Antibody Fv variants against a DUF4440 domain-containing protein

The target, a DUF4440 domain-containing protein from Gammaproteobacteria: MHTSLKKKLVELELYLLKADVRVSVQDLDQLIHDDFLEFGGSGISFGKKEVLKQLPREKCPEFSATAFELRHLSCDVAQLVYRATMKKPGEFITRYSLRSSLWRKSQGRWQMIFHQGTPCEPF

The starting Fv, numbered sequentially along each chain: VH: EVQLVQSGAEVKKPGESLKISCKGSGYTFINFWLGWVRQMPGKGLEWMGDILPYNSLTTYSEKFKVQVTISADKSISTAYLQWSSLKASDTAMYYCARYPGENSPNPEDQSEYWGQGTLVTVSS VL: DIVMTQTPLSLSVTPGQPASISCRSSQSVLFNDGNTWLHWYLQKPGQSPQLLIYKVSNRASGVPDRFSGSGSGTDFTLKISRVEAEDVGVYYCSQDVLGKETFGQGTKVEIK

A model of the two together, with the target as the first chain:
Amino acid sequence: MHTSLKKKLVELELYLLKADVRVSVQDLDQLIHDDFLEFGGSGISFGKKEVLKQLPREKCPEFSATAFELRHLSCDVAQLVYRATMKKPGEFITRYSLRSSLWRKSQGRWQMIFHQGTPCEPF
Amino acid sequence: EVQLVQSGAEVKKPGESLKISCKGSGYTFINFWLGWVRQMPGKGLEWMGDILPYNSLTTYSEKFKVQVTISADKSISTAYLQWSSLKASDTAMYYCARYPGENSPNPEDQSEYWGQGTLVTVSS
Amino acid sequence: DIVMTQTPLSLSVTPGQPASISCRSSQSVLFNDGNTWLHWYLQKPGQSPQLLIYKVSNRASGVPDRFSGSGSGTDFTLKISRVEAEDVGVYYCSQDVLGKETFGQGTKVEIK
Repeated sequence: MHTSLKKKLVELELYLLKADVRVSVQDLDQLIHDDFLEFGGSGISFGKKEVLKQLPREKCPEFSATAFELRHLSCDVAQLVYRATMKKPGEFITRYSLRSSLWRKSQGRWQMIFHQGTPCEPF
Repeated sequence: EVQLVQSGAEVKKPGESLKISCKGSGYTFINFWLGWVRQMPGKGLEWMGDILPYNSLTTYSEKFKVQVTISADKSISTAYLQWSSLKASDTAMYYCARYPGENSPNPEDQSEYWGQGTLVTVSS
Repeated sequence: DIVMTQTPLSLSVTPGQPASISCRSSQSVLFNDGNTWLHWYLQKPGQSPQLLIYKVSNRASGVPDRFSGSGSGTDFTLKISRVEAEDVGVYYCSQDVLGKETFGQGTKVEIK
């Protein structure tokens, strides 16, 4: 099997978690769809403008992500679901969440169009 | 050294147009949001909006959304604040400020910087 | 828009004494990153504003440790443990949790 869509989208998802990408407005702009929507764990909703403004001003936490599953929704839309942990710099507490991202392909390029993290019990 | 240098003071009449500038140096201009803040005489600070020069993506305060235009020329590392028709109520000090990039390894990228201000006086 | 309300609006302090300024937001300023996006600025007479405290309690570079910030929810406090002459000016709280910044009215701090 050539590089599967799952492997490709997992690599893109993990790439967005890196500190270097979070300061690169070029990489963020290329990977985030203009119609991007996120439902944050705190109950707020935000889009691409907020991502490009806030991620560079957010200290990058320690992330781990496991148990990825891919759902094909159409030829150009896929859903990536997984389990994540997050530990903010200077904190002792690890936060656990179930994550869902929608990715859309256009003109040969995949961009994230939706993300949601739901806090959960440790796993 | 990061610097934001604003254009000089302006004395204008109501109805005239105006474009004031903020030139960024000592950092990669297109990588950082740059905002504009108004301070009317004797009053507090009011955020007007900002711009990401990389792609000219702008955010406006609802109060200022139809009153001003924010733009940038990345070839000369300069952001602009512009009125098509000034009013006496536009008399104020105008500041530009660069937002930090907290994840950059460069310490100067991790700080917020402000311009010196541009005084705009609009009187008949 | 999120309204930021400061108290007091004016404060006269004897040098060497502590000062405290309160700021209340009309709604939560907690972002998805788990941080509260509440900041404090000082504008000294005739100068541009300068960032003192960001995200509630983090001192900006070069800010003396006599300045401290605290708070949670919608209630926040800036404290100056010992006011010095160079601390005179107007103090503003602000929030930009969703990238549209709003400032409090300002608190003018003077020396008696």

All structures and binding effects described here were predicted by computation, and none was measured in an experiment.

The first mutant, VH N103G in CDR-H3, was predicted to be strongly beneficial relative to the starting design. The asparagine had rested against target V23, K59 and C60 and hydrogen-bonded to the target backbone at L55, E58 and C60. Glycine instead made main-chain hydrogen bonds with target P56 and E58, while neighbouring VH E102 lost its backbone bond to target K59. Despite its many contacts, the asparagine may have held the loop in a less favorable position. This mutant became the parent.

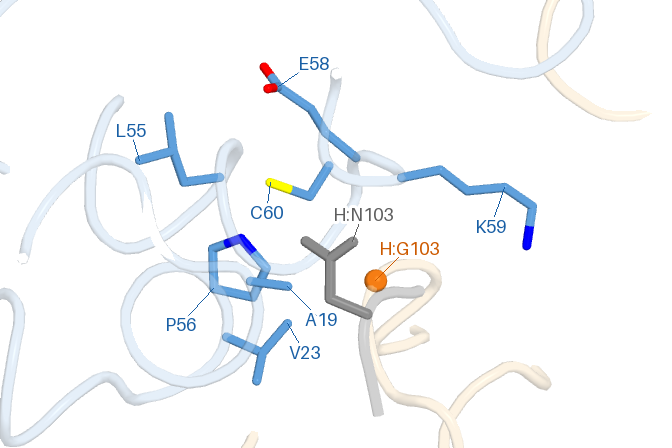
VH N103G beside target V23, P56, E58, K59 and C60, with the old side chain in gray, the new residue in orange and target residues in blue. The close-ups each come from a single predicted structure, whose polar contacts are dashed; the text follows the consensus of the predictions, so the two can differ.

VL D33Y, in CDR-L1, was expected to help. The aspartate had sat against target E58, putting two negative charges close together. Tyrosine removed that pairing and lay against target G41, M86, R95 and P119. Hydrogen bonds also appeared from VH Y54 to target D29 and from the VL N32 backbone to target S42. Either charge relief or the new contacts could have explained the gain. The edit was carried forward with VH N103G as the new parent.

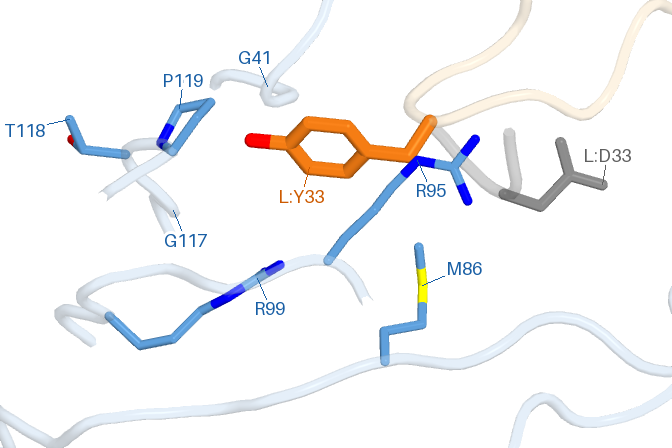
VL D33Y near target G41, M86, R95 and P119, with the old binder laid onto the new pose.

At the same position, VL Y33G was predicted to be neutral. Glycine gave up the ring's packing and only grazed target S42, K88 and R95. VL N32 gained a hydrogen bond to the target S42 backbone, and VL D96 lost one to target Q54. Since glycine did about as well as tyrosine, the earlier gain probably came mostly from removing the aspartate. The parent kept its tyrosine.

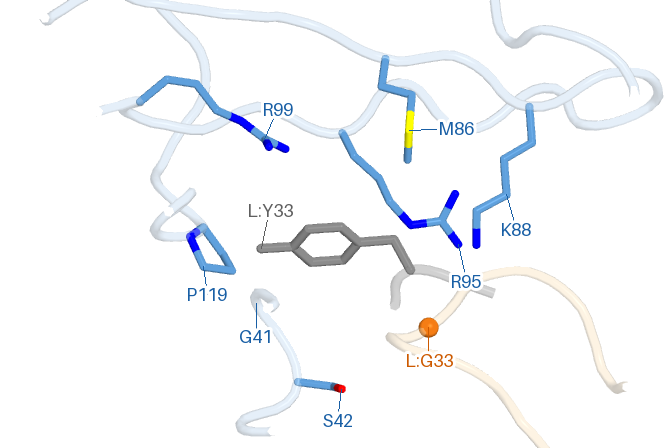
VL Y33G among target S42, M86, K88, R95 and P119.

The CDR-H2 edit VH L57V was expected neither to help nor to hurt. Leucine and valine both leaned on target K49, so the shorter hydrophobic side chain apparently sufficed. The parent was unchanged.

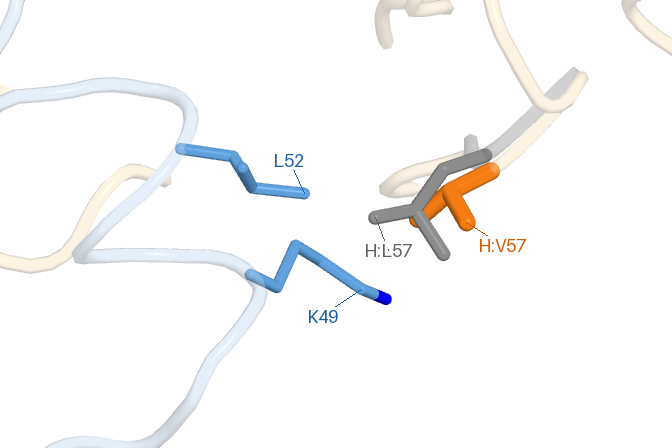
VH L57V next to target K49 and L52.

For VL G99D, in CDR-L3, the prediction was neutral. Aspartate preserved the backbone hydrogen bond to target K53 and added contact with target K49, but brought its charge near target E50. Nearby, VH T59 switched its hydrogen bond from target K53 to K49. Gains and costs may have cancelled, and the edit was not kept.

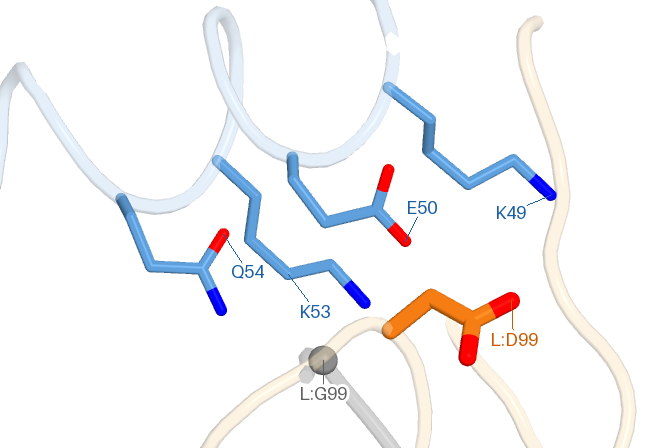
VL G99D with target K49, E50, K53 and Q54.

VH Y54F, in CDR-H2, was predicted to be neutral and was set aside. Phenylalanine covered target V25, Q26 and D29 as tyrosine had, but lacked the hydroxyl that bonded to D29. That bond seemed to be worth little, as is common when water can satisfy the same groups.

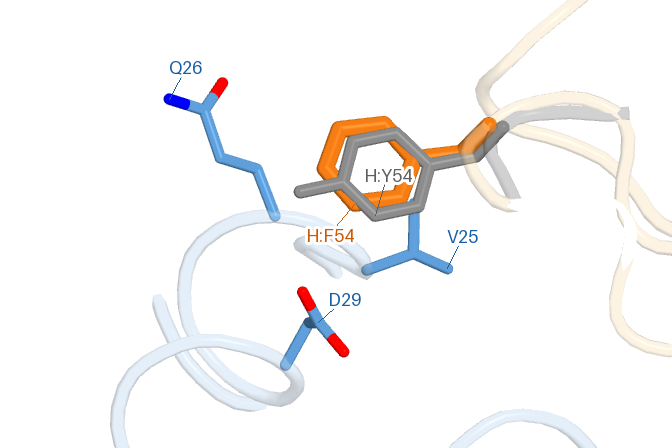
VH Y54F beside target V25, Q26 and D29.

The CDR-L1 mutant VL F31L was expected to bind about as well as the parent. Leucine retained the ring's contacts with target F46 and Q54 but lost target I44. Its backbone bonded to target S42, while the backbone bonds from VL N32 to target S42 and from VL D96 to target Q54 disappeared. An aromatic ring appeared unnecessary here, though the parent retained it.

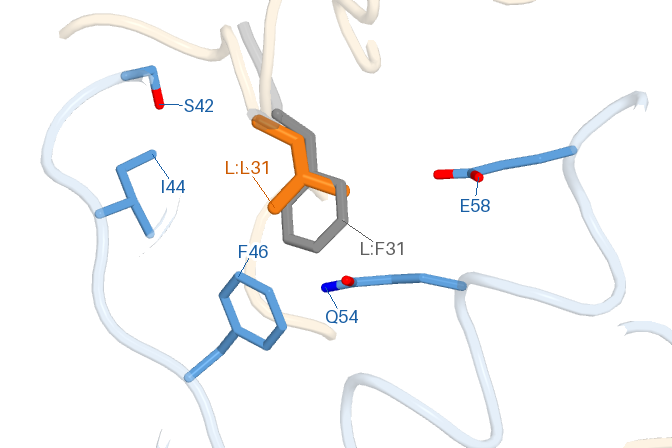
VL F31L near target S42, I44, F46 and Q54.

One residue along, VL N32H was predicted to be neutral. The asparagine had hydrogen-bonded to the target G41 backbone and, through its own backbone, to target S42. Histidine bonded to target E38 and touched target F46, while VL Y33 lost contact with target G41, R95 and P119. This looked like an even trade, and it was not adopted.

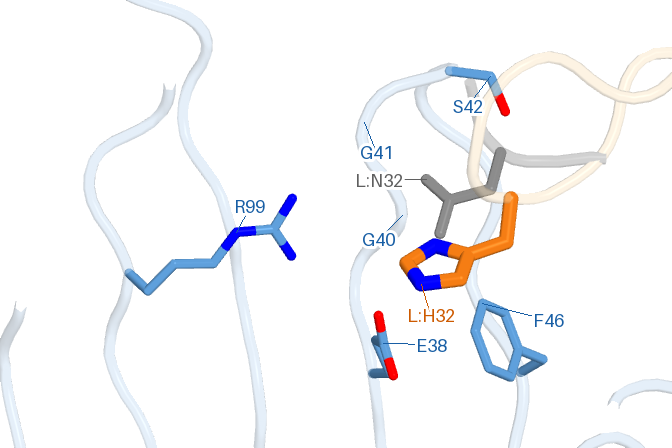
VL N32H with target E38, G41, S42 and F46.

In CDR-H3, VH Y99Q was expected to make little difference. Tyrosine had lain against target K53 and R57. Glutamine still met R57 and hydrogen-bonded to the K53 backbone, so a polar contact may have compensated for the lost packing. The parent stayed the same.

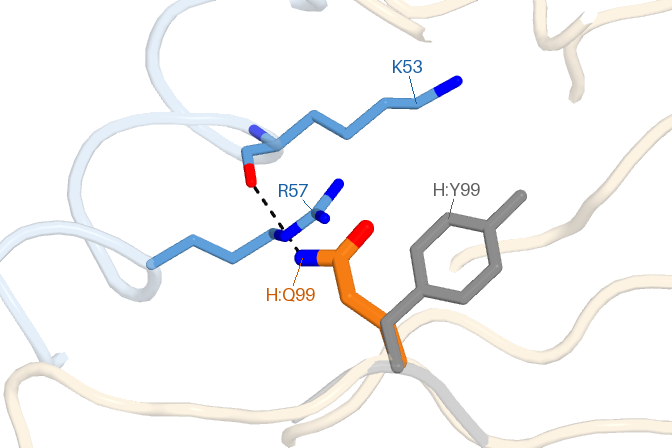
VH Y99Q alongside target K53 and R57.

VH G103E, in the same loop, was predicted to be neutral. Glutamate exchanged glycine's main-chain bond to target P56 for contact with target K59 and a hydrogen bond to the target C60 backbone. VH P100 and E102 gained packing, while VH Y54 lost some of its contacts. Because a long side chain was tolerated, small size alone could not explain glycine's advantage over asparagine. The penalty seemed particular to asparagine, for reasons the contacts did not reveal. Glycine was retained.

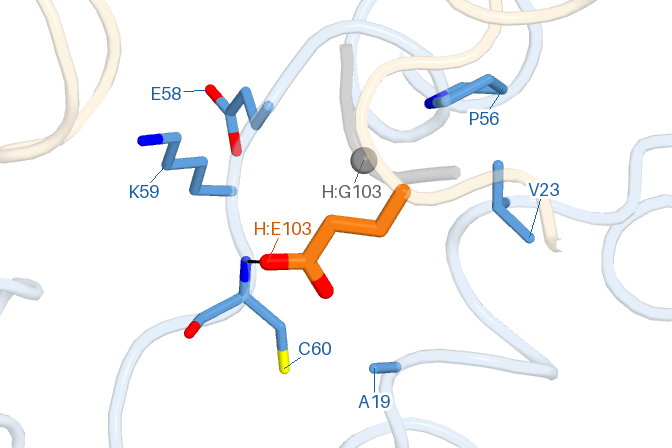
VH G103E beside target P56, E58, K59 and C60.

A neutral effect was predicted for VL L30H in CDR-L1. Leucine had only brushed target S42 and I44, and histidine made no lasting contact, suggesting that this side chain contributed little to the interface. The edit was dropped.

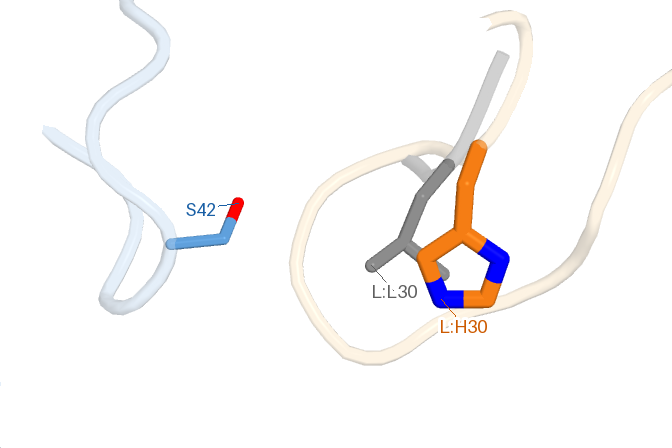
VL L30H near target S42.

VL L98Q, in CDR-L3, was predicted to be deleterious. Leucine had sat loosely by target I44, S45, E50 and Q54. Glutamine hydrogen-bonded to the target S45 backbone, and VH E102 gained a salt bridge with target R57. However, VH Y99 came away from target R57, VL Y33 came away from target R95, and VL N32 lost its backbone bond to target S42. Satisfying the polar amide may have shifted the interface at a net cost. The parent kept leucine.

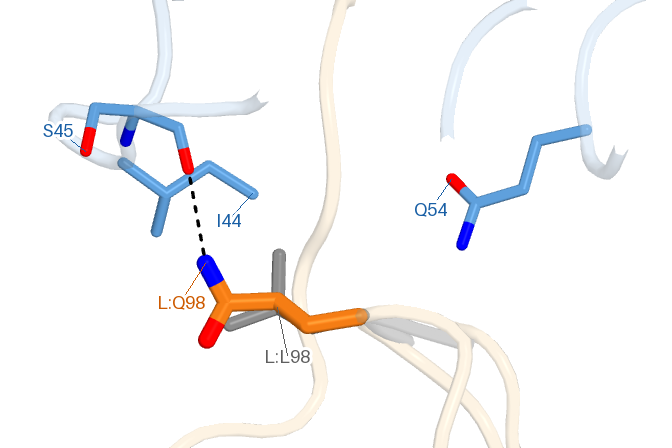
VL L98Q with target I44, S45 and Q54.

The CDR-L1 edit VL N35D was expected to be neutral. Asparagine had made only glancing contact with target E58 and K88. Aspartate formed a salt bridge with K88 but also sat near the negative charge of E58, so attraction and repulsion plausibly offset each other. It was not carried forward.

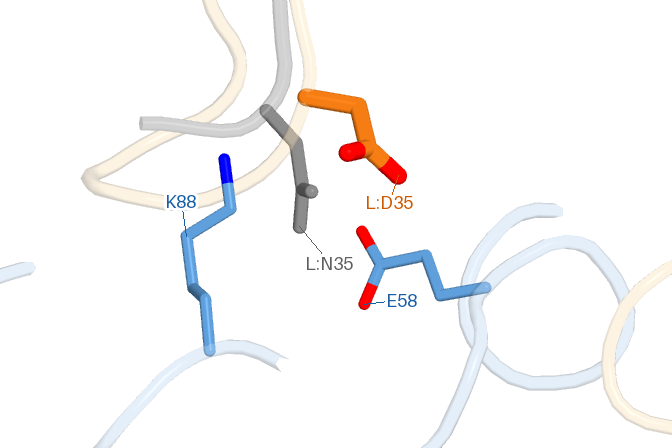
VL N35D near target E58 and K88.

Back in CDR-L3, VL L98I was predicted to be neutral, and the parent stood. Isoleucine settled against target I44, which leucine had only skimmed, while VL Y33 lost contact with target P119. Together with the glutamine mutant, this suggested that the position suited a hydrophobic side chain, with either branching pattern acceptable.

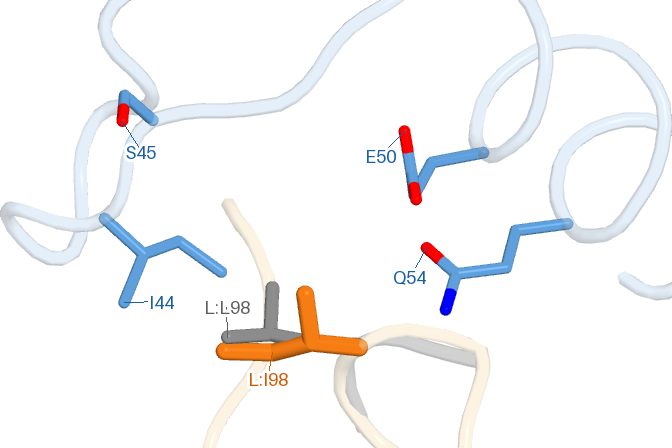
VL L98I among target I44, S45, E50 and Q54.

VH Y54N, in CDR-H2, was expected neither to help nor to hurt. Asparagine scarcely reached target V25, Q26 and D29, giving up both the ring's packing and its hydrogen bond. Adjacent VH N55 took up contact and a hydrogen bond with target D29, which may have covered the loss. Tyrosine remained in the parent.

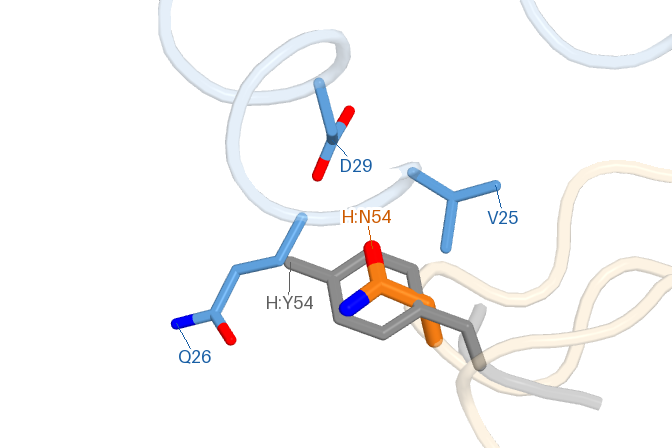
VH Y54N beside target V25, Q26 and D29.

For VH T58E, also in CDR-H2, the predicted effect was neutral. Both residues bonded to target K49 through the backbone, a contact that needed no particular side chain. Glutamate formed no salt bridge, and the edit was not kept.

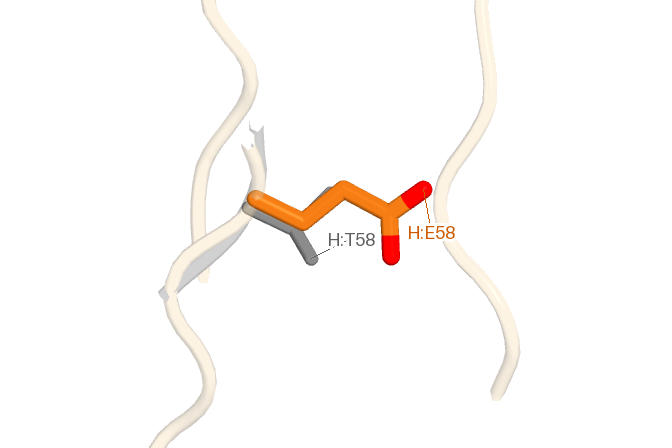
VH T58E, with no target residue close enough to be drawn.

The best design overall carried VH N103G and VL D33Y, and was predicted to be far better than the start, with a confidently modelled interface: VH: EVQLVQSGAEVKKPGESLKISCKGSGYTFINFWLGWVRQMPGKGLEWMGDILPYNSLTTYSEKFKVQVTISADKSISTAYLQWSSLKASDTAMYYCARYPGEGSPNPEDQSEYWGQGTLVTVSS VL: DIVMTQTPLSLSVTPGQPASISCRSSQSVLFNYGNTWLHWYLQKPGQSPQLLIYKVSNRASGVPDRFSGSGSGTDFTLKISRVEAEDVGVYYCSQDVLGKETFGQGTKVEIK

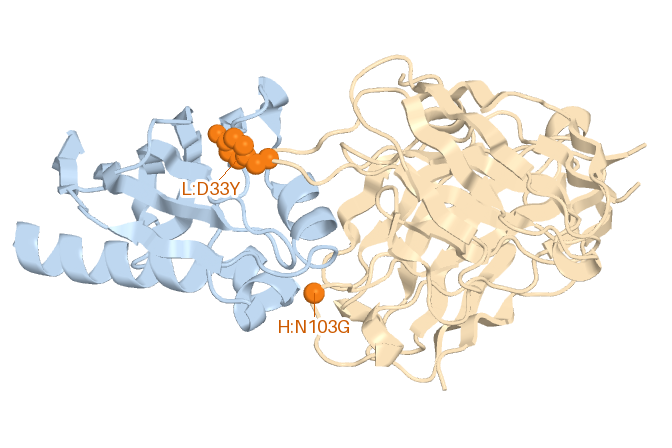
The final complex, with the target in pale blue, the binder in pale orange and the edits VH N103G and VL D33Y as orange spheres.

The predictions favored a binder that surrounded target K53, Q54 and R57 with aromatic and acidic side chains. VH W33, VH Y99, VL F31 and VL W37 supplied the packing, while salt bridges joined VH D50 to target K53 and VL D96 to target R57. The tryptophans and these aspartates were never edited, so their importance was inferred from contacts alone. Backbone hydrogen bonds from CDR-H2, CDR-H3, CDR-L1 and CDR-L3 extended the interface. Several contact positions were permissive: VH 54 accepted tyrosine, phenylalanine or asparagine, VH 57 leucine or valine, VH 99 tyrosine or glutamine, and VL 31 phenylalanine or leucine.

The clearest predicted preferences were for glycine or glutamate at VH 103, uncharged tyrosine or glycine at VL 33, and hydrophobic leucine or isoleucine at VL 98. The residues to avoid were asparagine at VH 103 and glutamine at VL 98, despite the hydrogen bonds each made, and aspartate at VL 33, where it faced target E58 without a compensating salt bridge.